# Fitting a nanobody to a Hafnia antiterminator

Let's begin with a leucine. It sits on a helix of our target, an antiterminator Q family protein from Hafnia, and every CDR loop of our starting nanobody reaches in to touch it. The structures and outcomes we will see are all computed, and none has been checked by experiment.

Here is the target: MRDIQKVLDMWGAWVASDSNGVDWPRVAAGFKGITPPPRKSRQQCCDDDGIAIDTAVGRLKNHNYDSYELLILYYVLRVPFRKIGKMKHCSDTHICKRIQAAEGFIDGCLAMAGITLELDC

And here is the starting nanobody: QVQLQESGGGLVQPGGSLRLSCAASGDTRNIRIVGWYRQAPGHQRELVAVKVNEDLDIYTESVKGRFTISRDNARKMVYLQMNSLKPEDTAVYYCNAKVPLPSDPSGDLYDYWGQGTQVTVSS

Predicted starting complex, target first:
């Protein structure tokens, strides 16, 4: 059983740590477009895992944009549920449930694609 | 190091418009995310708008459709266009820049803040 919260936590750190030395990255699908990785630079998850997870996040963006925003707020910006709730005029319990649904979507995308991540080991 | 300087605040009537500016200086290449926050007297500082990348801006619900965050990378400026202003928008507005630490595996983003600019919407 994959720990999807760990997966997204590591993806969020990987996205936040992107320092390709230029202005803000433009992302065509998920959070980033694929410019060649600078080689063996190690991030929180490895680049191959990050690309795979980001592709699934891009599918969520197209399926439910609001859920995509919640993943970014929580996993990239590390905004706690209570503050997200204030922003969205929702309870923290409601935000938690919506994020859990988004997590399930990403987990399903990875499972259907038969993706094995290095961090799964 | 990043330094942020806000300008453009002031007194405006309800329904009016104001454009806040934030000049960034120092090592601006490392700025990952920019934003605007506000704090009214007796309240906690709250997020107003954050520009996560070129394709994603996130707003607090009370300002959606009225406020627009933008960034001019050539001029190293961040803007907040505030339209249809309401008395509840009265606050000190702070420019924010978030910078990752390259050696920190946690993915924490470190905050830089401006000094703030007062916006007052008289009712």
């Amino acid at each position: 059983m994959r720990d999807i919260q760990k997966v997204l936590d590591m993806w969020g750190a990987w996205v936040a740590s992107d320092s390709n030395g230029v202005d803000w990255p433009r992302v065509a699908a998920g959070f980033k477009g694929i410019t060649p990785p600078p080689r063996k630079s190690r991030q929180q998850c490895c680049d191959d895992d990050g690309i795979a997870i980001d592709t699934a996040v891009g599918r969520l963006k197209n399926h439910n944009y609001d859920s995509y925003e919640l993943l970014i707020l929580y996993y990239v910006l590390r905004v706690p549920f209570r503050k997200i709730g204030k922003m969205k005029h929702c309870s923290d319990t409601h935000i938690c449930k919506r994020i859990q649904a988004a997590e399930g979507f990403i987990d399903g995308c990875l499972a259907m694609a038969g993706i094995t991540l290095e961090l799964d080991c | 190091q990043v330094q942020l300087q806000e300008s453009g605040g002031g007194l405006v009537q309800p329904g009016g418009s104001l454009r806040l500016s934030c000049a960034a200086s120092g090592d601006t290449r490392n700025i990952r995310i920019v934003g605007w926050y506000r704090q009214a007297p007796g309240h906690q500082r709250e997020l107003v708008a954050v520009k996560v990348n070129e394709d994603l801006d996130i707003y607090t619900e009370s300002v959606k459709g009225r406020f627009t965050i933008s960034r001019d990378n050539a001029r190293k400026m961040v803007y907040l266009q505030m339209n249809s202003l309401k008395p509840e928008d009265t606050a000190v507005y702070y420019c924010n820049a978030k910078v990752p630490l390259p050696s920190d595996p946690s993915g924490d983003l470190y905050d830089y803040w401006g000094q703030g600019t007062q916006v007052t919407v008289s009712s």

We number sequentially along each chain, without an antibody scheme. Our leucine is target Leu77, met by binder Ile33, Val50 and Lys98. Every replacement is in the binder, and each mutant is compared with the reference, the best design so far.

## The CDR3 tip and the helical face

We start with Ser106Tyr in CDR3, where the serine's backbone hydrogen-bonds to target Arg78. Predicted binding is much weaker. The model finds no reliable placement for this mutant, so we can only suspect that the ring is hard to accommodate in this setting.

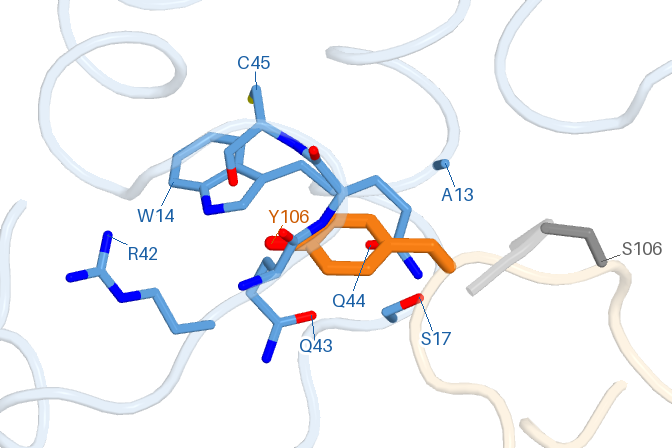
Ser106Tyr near target Arg42, Gln43 and Gln44, with the old side chain gray, the new one orange and target residues blue. Here and below, any dashes link polar atoms that lie close in one sampled model; only those that persist from model to model count as bonds in the text.

Ile58His changes a CDR2 residue lying against target Glu69, Ile72 and Leu73. It is expected to reduce affinity sharply. Again no trustworthy complex emerges; a polar ring probably suits this largely greasy helix surface poorly.

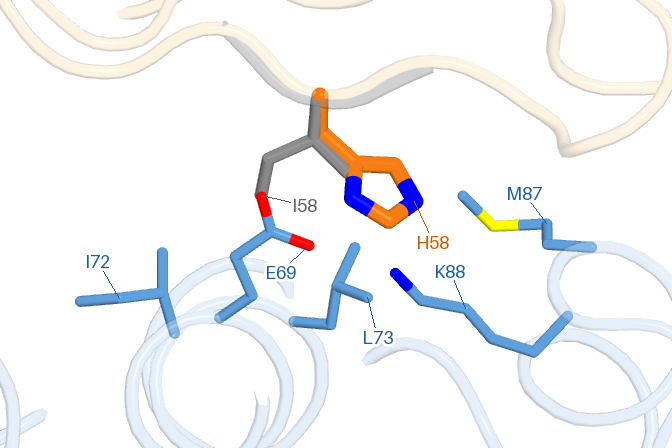
Ile58His beside target Glu69, Ile72 and Leu73.

Nearby, Val52Lys replaces a valine resting on target Ile72. This is a far poorer predicted binder, also without a dependable pose. Burying a charge among hydrophobic side chains is the likely cost.

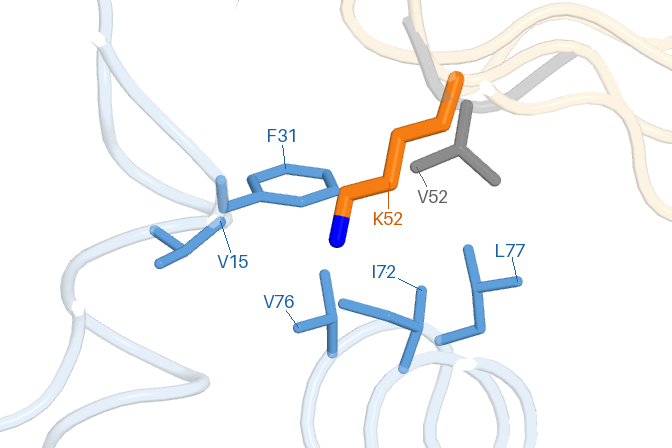
Val52Lys with target Ile72, Val76 and Leu77.

## Across the CDR loops

Now consider Asn30Arg/Arg32Lys/Leu56Thr/Ser106Tyr. In CDR1, Asn30 has no steady partner and Arg32 hydrogen-bonds to the backbone of target Val15. Binder Leu56 leans on target Tyr68 and Ile72, while Ser106 has its backbone bond to target Arg78.

Predicted binding is stronger, and all four replacements enter the reference. The nanobody shifts: Lys32 bonds to the target backbone at Val15 and Ser17, Thr56 bonds to target Tyr68, and Tyr106 lies along target Ser41, Arg42 and Gln43. Arg30 remains without a steady contact. We cannot apportion credit, but the tyrosine that fared badly alone evidently fits in this company.

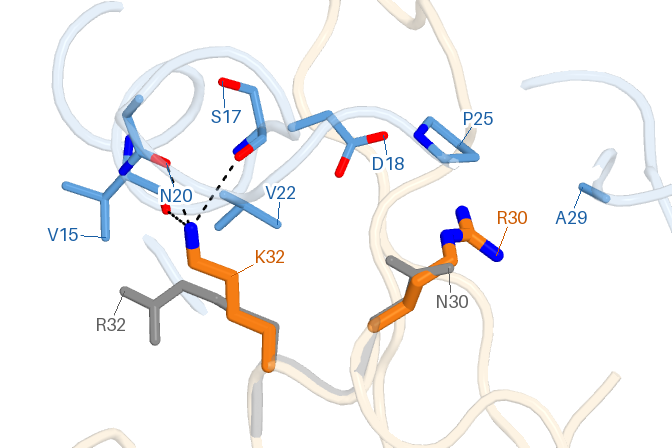
Arg32Lys and Asn30Arg near target Val15, Ser17, Asp18 and Asn20.

Asp57Ser alters a CDR2 residue that only grazes target Tyr65 and Glu69. It is predicted to improve binding, and we keep it. The serine grazes the same residues, so contacts don't explain the gain; removing a negative charge near target Glu69 may help.

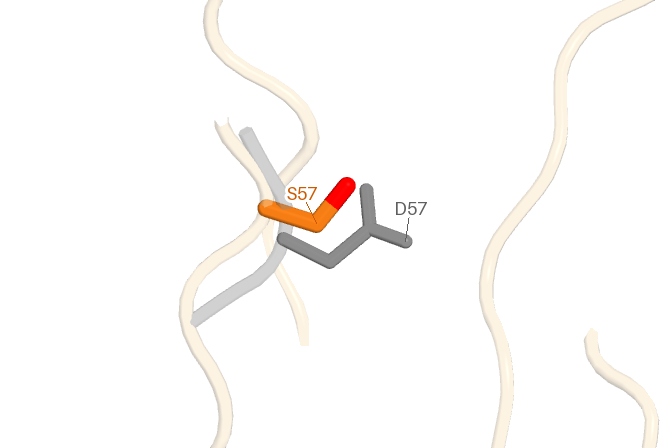
Asp57Ser, with no target residue close enough to draw.

## CDR1 and its surroundings

With Lys32Met, we replace a lysine that, in the current reference, bonds to the backbone of target Val15, touches Ala16 and forms a salt bridge with Asp18. Predicted affinity falls steeply. Methionine touches target Ala16 and Phe31 but cannot make the lysine's polar interactions, which probably matters. The pose moves, and binder Pro105 loses its backbone bond to target Gln44. New links from binder Arg30 to target Asp18 and binder Thr56 to target Lys61 do not compensate.

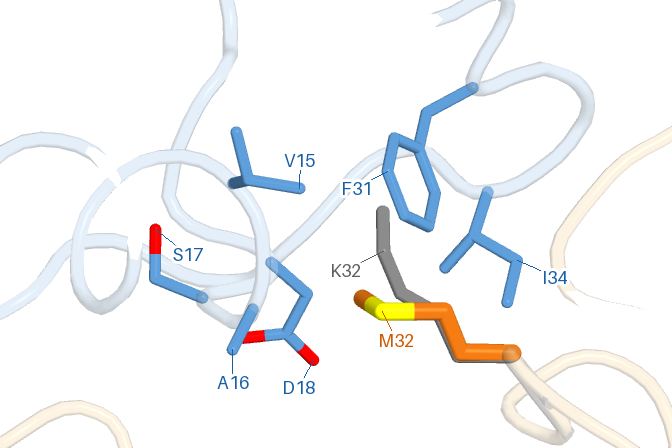
Lys32Met among target Val15, Ala16, Asp18 and Phe31.

Asp27Gln concerns a CDR1 position with no lasting target contact. Predicted binding is essentially unchanged, so the reference stays. Glutamine finds no partner either, although a shift brings binder Thr60 against target Met87.

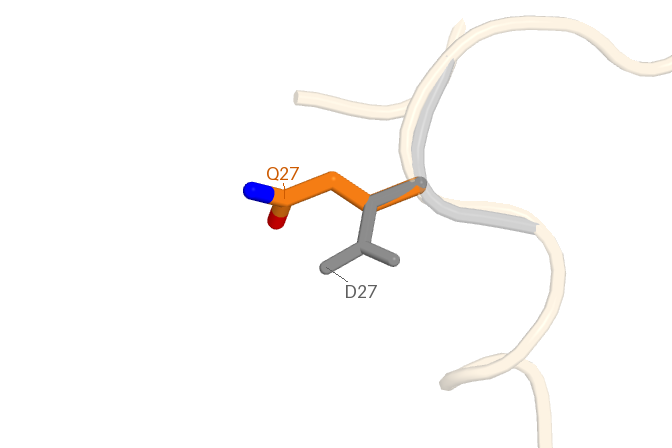
Asp27Gln, with no target residue within drawing range.

Next comes Lys32Asn/Pro102Asp/Tyr106Gln/Tyr110Ile. Lys32 holds the target's Val15 to Asp18 stretch, and Pro102 has no steady partner. Tyr106 covers target Ser41 to Gln43 and bonds through its backbone to Arg78, while Tyr110 touches target Ile34.

The combination is predicted to impair binding severely. Asn32 bonds to the target backbone at Ala16 and Ser17, but the salt bridge is gone, and none of the new CDR3 residues holds a contact. Binder Pro105 again releases target Gln44. Lost aromatic packing is plausible as a cause, though no replacement is isolated.

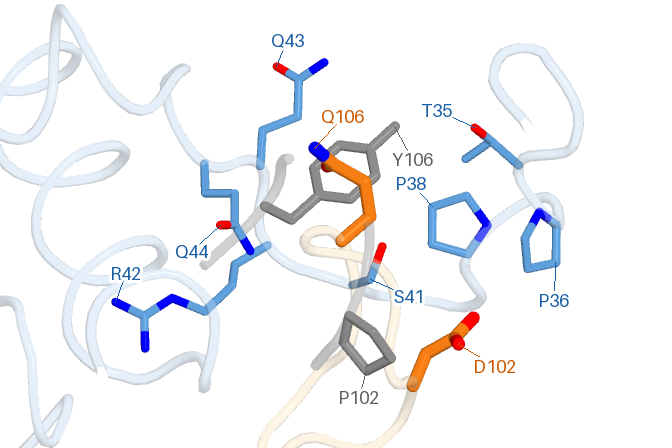
Tyr106Gln and Pro102Asp near target Thr35, Pro36 and Ser41 to Gln44.

Pro100Trp enlarges a CDR3 residue that just brushes target Ala16 and Ser17. The result is a much poorer predicted binder. Tryptophan does pack against target Ser17 and Asp18, but its bulk seems to displace the nanobody: binder Lys32, Pro105 and Tyr106 lose contacts with target Val15, Gln44 and Arg42, respectively.

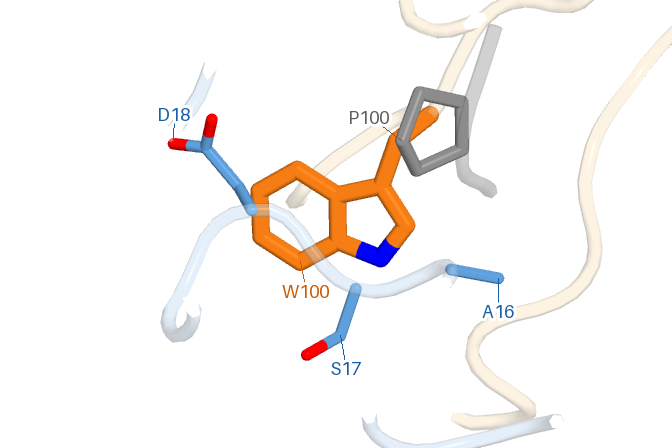
Pro100Trp against target Ala16, Ser17 and Asp18.

Arg30Asp reverses the charge of a residue that skims target Asn20, Gly21 and Val22. Expected affinity drops a long way. Aspartate makes no steady contact, and the shifted binder loses contacts with target Gln43, Gln44 and Lys88. Repulsion from target Asp18 is one possible reason that so peripheral a position matters.

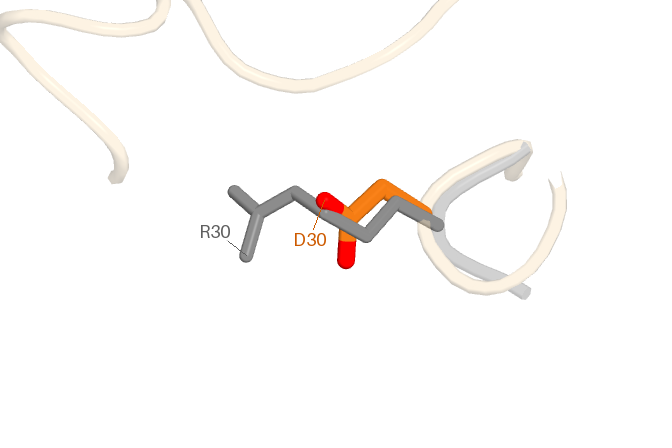
Arg30Asp, with no target residue near enough to show.

## CDR3 and the target's loops

In Leu109Arg, the outgoing leucine sits on target Ala16. Predicted binding becomes far weaker. Arginine reaches the backbone of target Val76 instead, while binder Lys98 leaves target Leu77 and binder Pro105 loses its bond to target Gln44. A long, charged side chain probably disrupts this nonpolar corner.

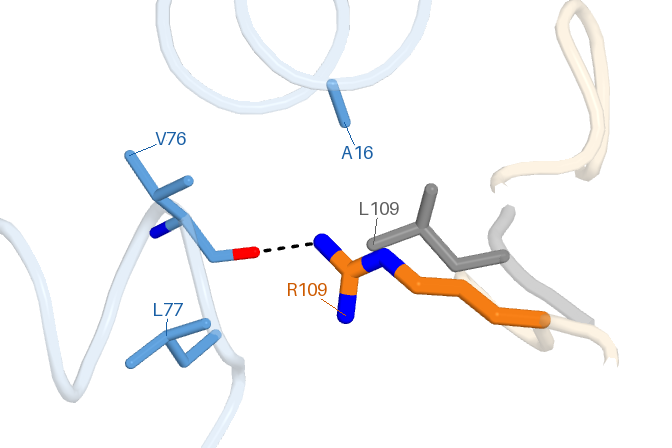
Leu109Arg with target Ala16, Val76 and Leu77.

Asp104Tyr replaces an aspartate in only glancing contact with target Ser17 and Gln44. This is expected to enhance affinity, and it becomes the reference. The ring settles on target Gln44, and the loop rearranges. Binder Tyr106 trades its backbone bond to target Arg78 for one to Gln44, binder Gly107 pairs with the backbone of target Arg42, and binder Asp108 bonds to target Ser41. That closer pairing of loops may explain the gain.

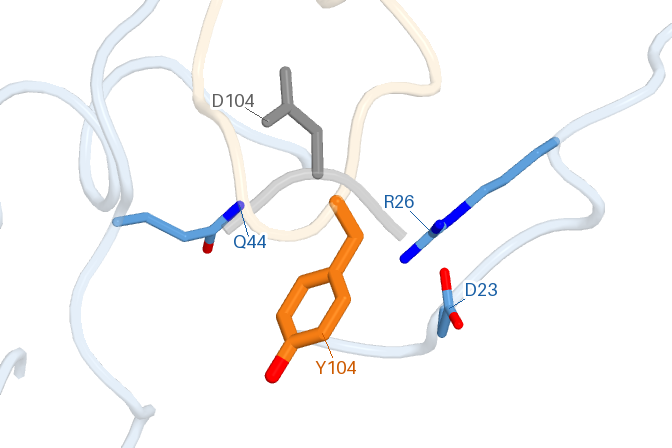
Asp104Tyr near target Asp23, Arg26 and Gln44.

Tyr104Pro then removes that ring from target Gln44. Predicted binding holds about level, and we retain tyrosine. Proline touches target Trp24 instead. Since both serve, shedding the aspartate or offering some nonpolar surface may matter more than aromaticity.

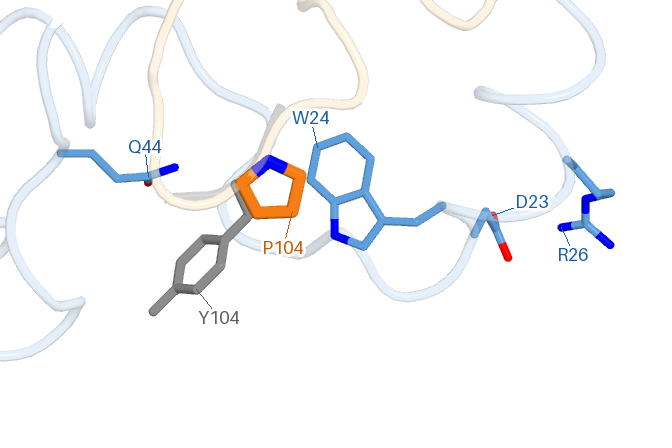
Tyr104Pro with target Trp24 and Gln44.

## Both sides of the interface

Take Asn53Leu/Asp55Tyr/Ile58Asn/Asp108Gln. Asn53 is in marginal contact with target Tyr68, and Asp55 with target Lys61 and Tyr65. Ile58 sits on target Glu69, Ile72 and Leu73, and Asp108 bonds to target Ser41.

Together they are predicted to impair binding greatly, and the nanobody docks differently. Leu53 and Tyr55 gather around target Val15 and Asp54, Asn58 moves to target Trp24, Val27 and Ala28, and Gln108 has no steady partner. Losing Ile58 may contribute, as the histidine mutant suggests, but we cannot separate the effects.

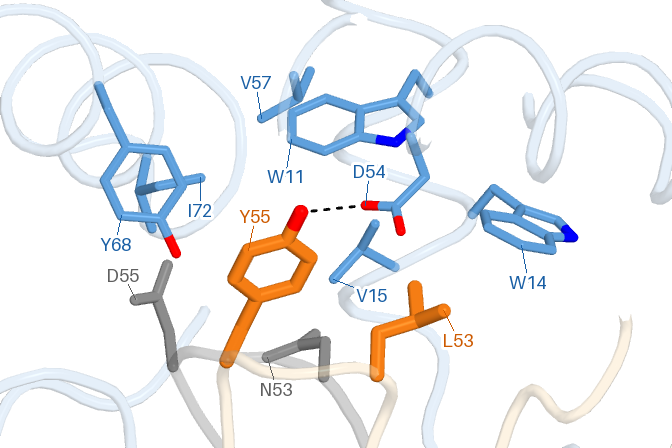
Asp55Tyr and Asn53Leu near target Trp11, Trp14, Val15, Asp54 and Tyr68.

Now we try Arg30Asp/Lys32Arg/Tyr104Asp/Tyr106Ser. At this point Arg30 rests on target Phe31, Lys32 grips target Val15 to Ser17, and the two tyrosines cover target Ser41 to Gln44. Predicted binding is much weaker. Asp30 has no steady contact, and Arg32 only skims the target. Asp104 gains a salt bridge to target Arg39 and Ser106 a backbone bond to target Arg42, but binder Gly107 and Asp108 lose bonds to that loop. The result agrees with the single mutants at positions 30 and 104, without singling out either.

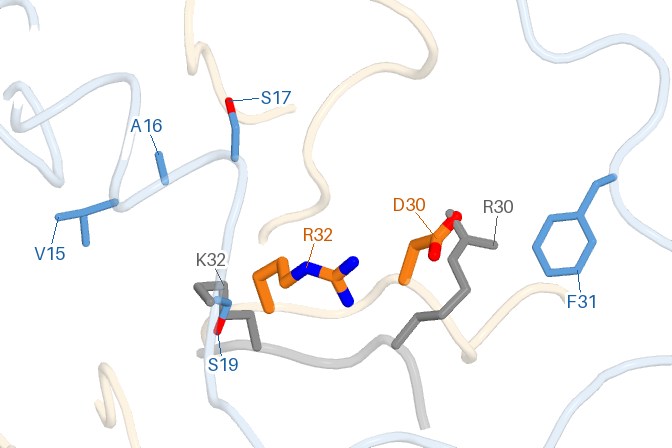
Lys32Arg and Arg30Asp near target Val15, Ala16, Ser17 and Phe31.

Thr56Val swaps a hydroxyl for a methyl, where threonine both touches and hydrogen-bonds to target Tyr68. Expected affinity is about the same, and threonine stays. Valine preserves the packing, suggesting that the hydrogen bond is dispensable.

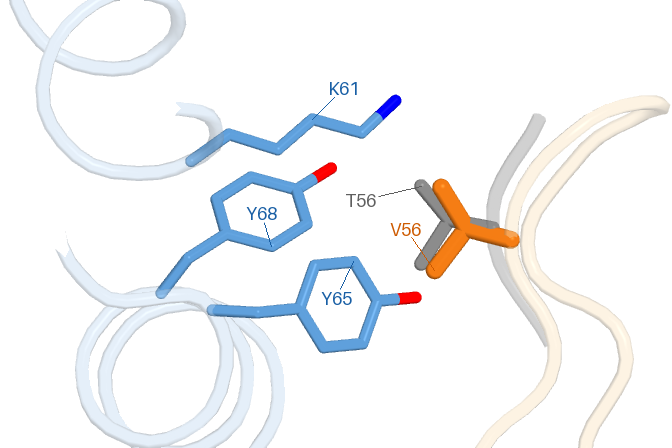
Thr56Val beside target Lys61, Tyr65 and Tyr68.

Gly107Glu adds a side chain where the binder's backbone pairs with target Arg42. This is a poorer predicted binder. Glutamate keeps the backbone pairing and touches target Ser17, but binder Tyr106 comes off target Arg42 and binder Asp108 off target Ser41. The loop probably needs glycine's small size or flexibility.

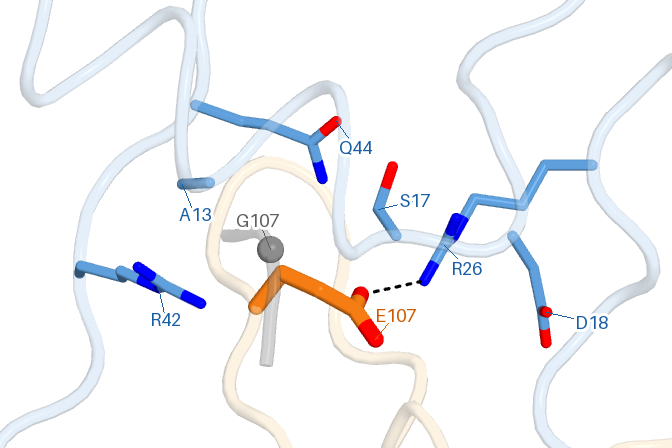
Gly107Glu among target Ser17, Asp18, Arg42 and Gln44.

## What this target asks of a binder

Our best design carries Asn30Arg/Arg32Lys/Leu56Thr/Asp57Ser/Asp104Tyr/Ser106Tyr. Its predicted binding is far stronger than that of the starting nanobody, and its interface is modelled with confidence.

Its sequence is: QVQLQESGGGLVQPGGSLRLSCAASGDTRRIKIVGWYRQAPGHQRELVAVKVNEDTSIYTESVKGRFTISRDNARKMVYLQMNSLKPEDTAVYYCNAKVPLPSYPYGDLYDYWGQGTQVTVSS

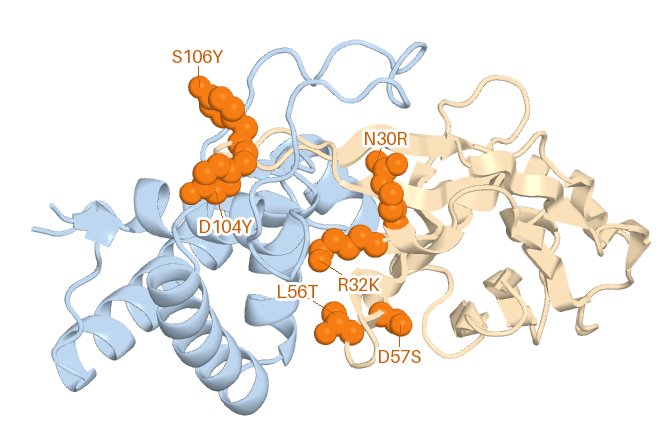
The whole complex, with the target pale blue, the binder pale orange and side chains that differ from the start as orange spheres.

On the target's helical face, around Ile72, Leu73 and Leu77, the predictions favor hydrophobic partners, notably binder Val52 and Ile58. Binder Ile33, Val50 and Lys98 still surround our opening leucine, though we have not varied them. Against target Tyr68, threonine or valine serves at binder position 56.

Around target Val15 to Asp18, they favor a lysine at binder position 32 for polar contacts, a compact Pro100 and a nonpolar Leu109. Along target Ser41 to Gln44, they favor backbone pairing through binder Pro105 to Gly107, with tyrosine or proline at 104 and, given the accompanying replacements, tyrosine at 106.

The predictions argue against aspartate at binder positions 30, 57 and 104, positive charge at 52 or 109, polar residues at 58, and added bulk at 100 or 107, even when a replacement makes a new contact of its own.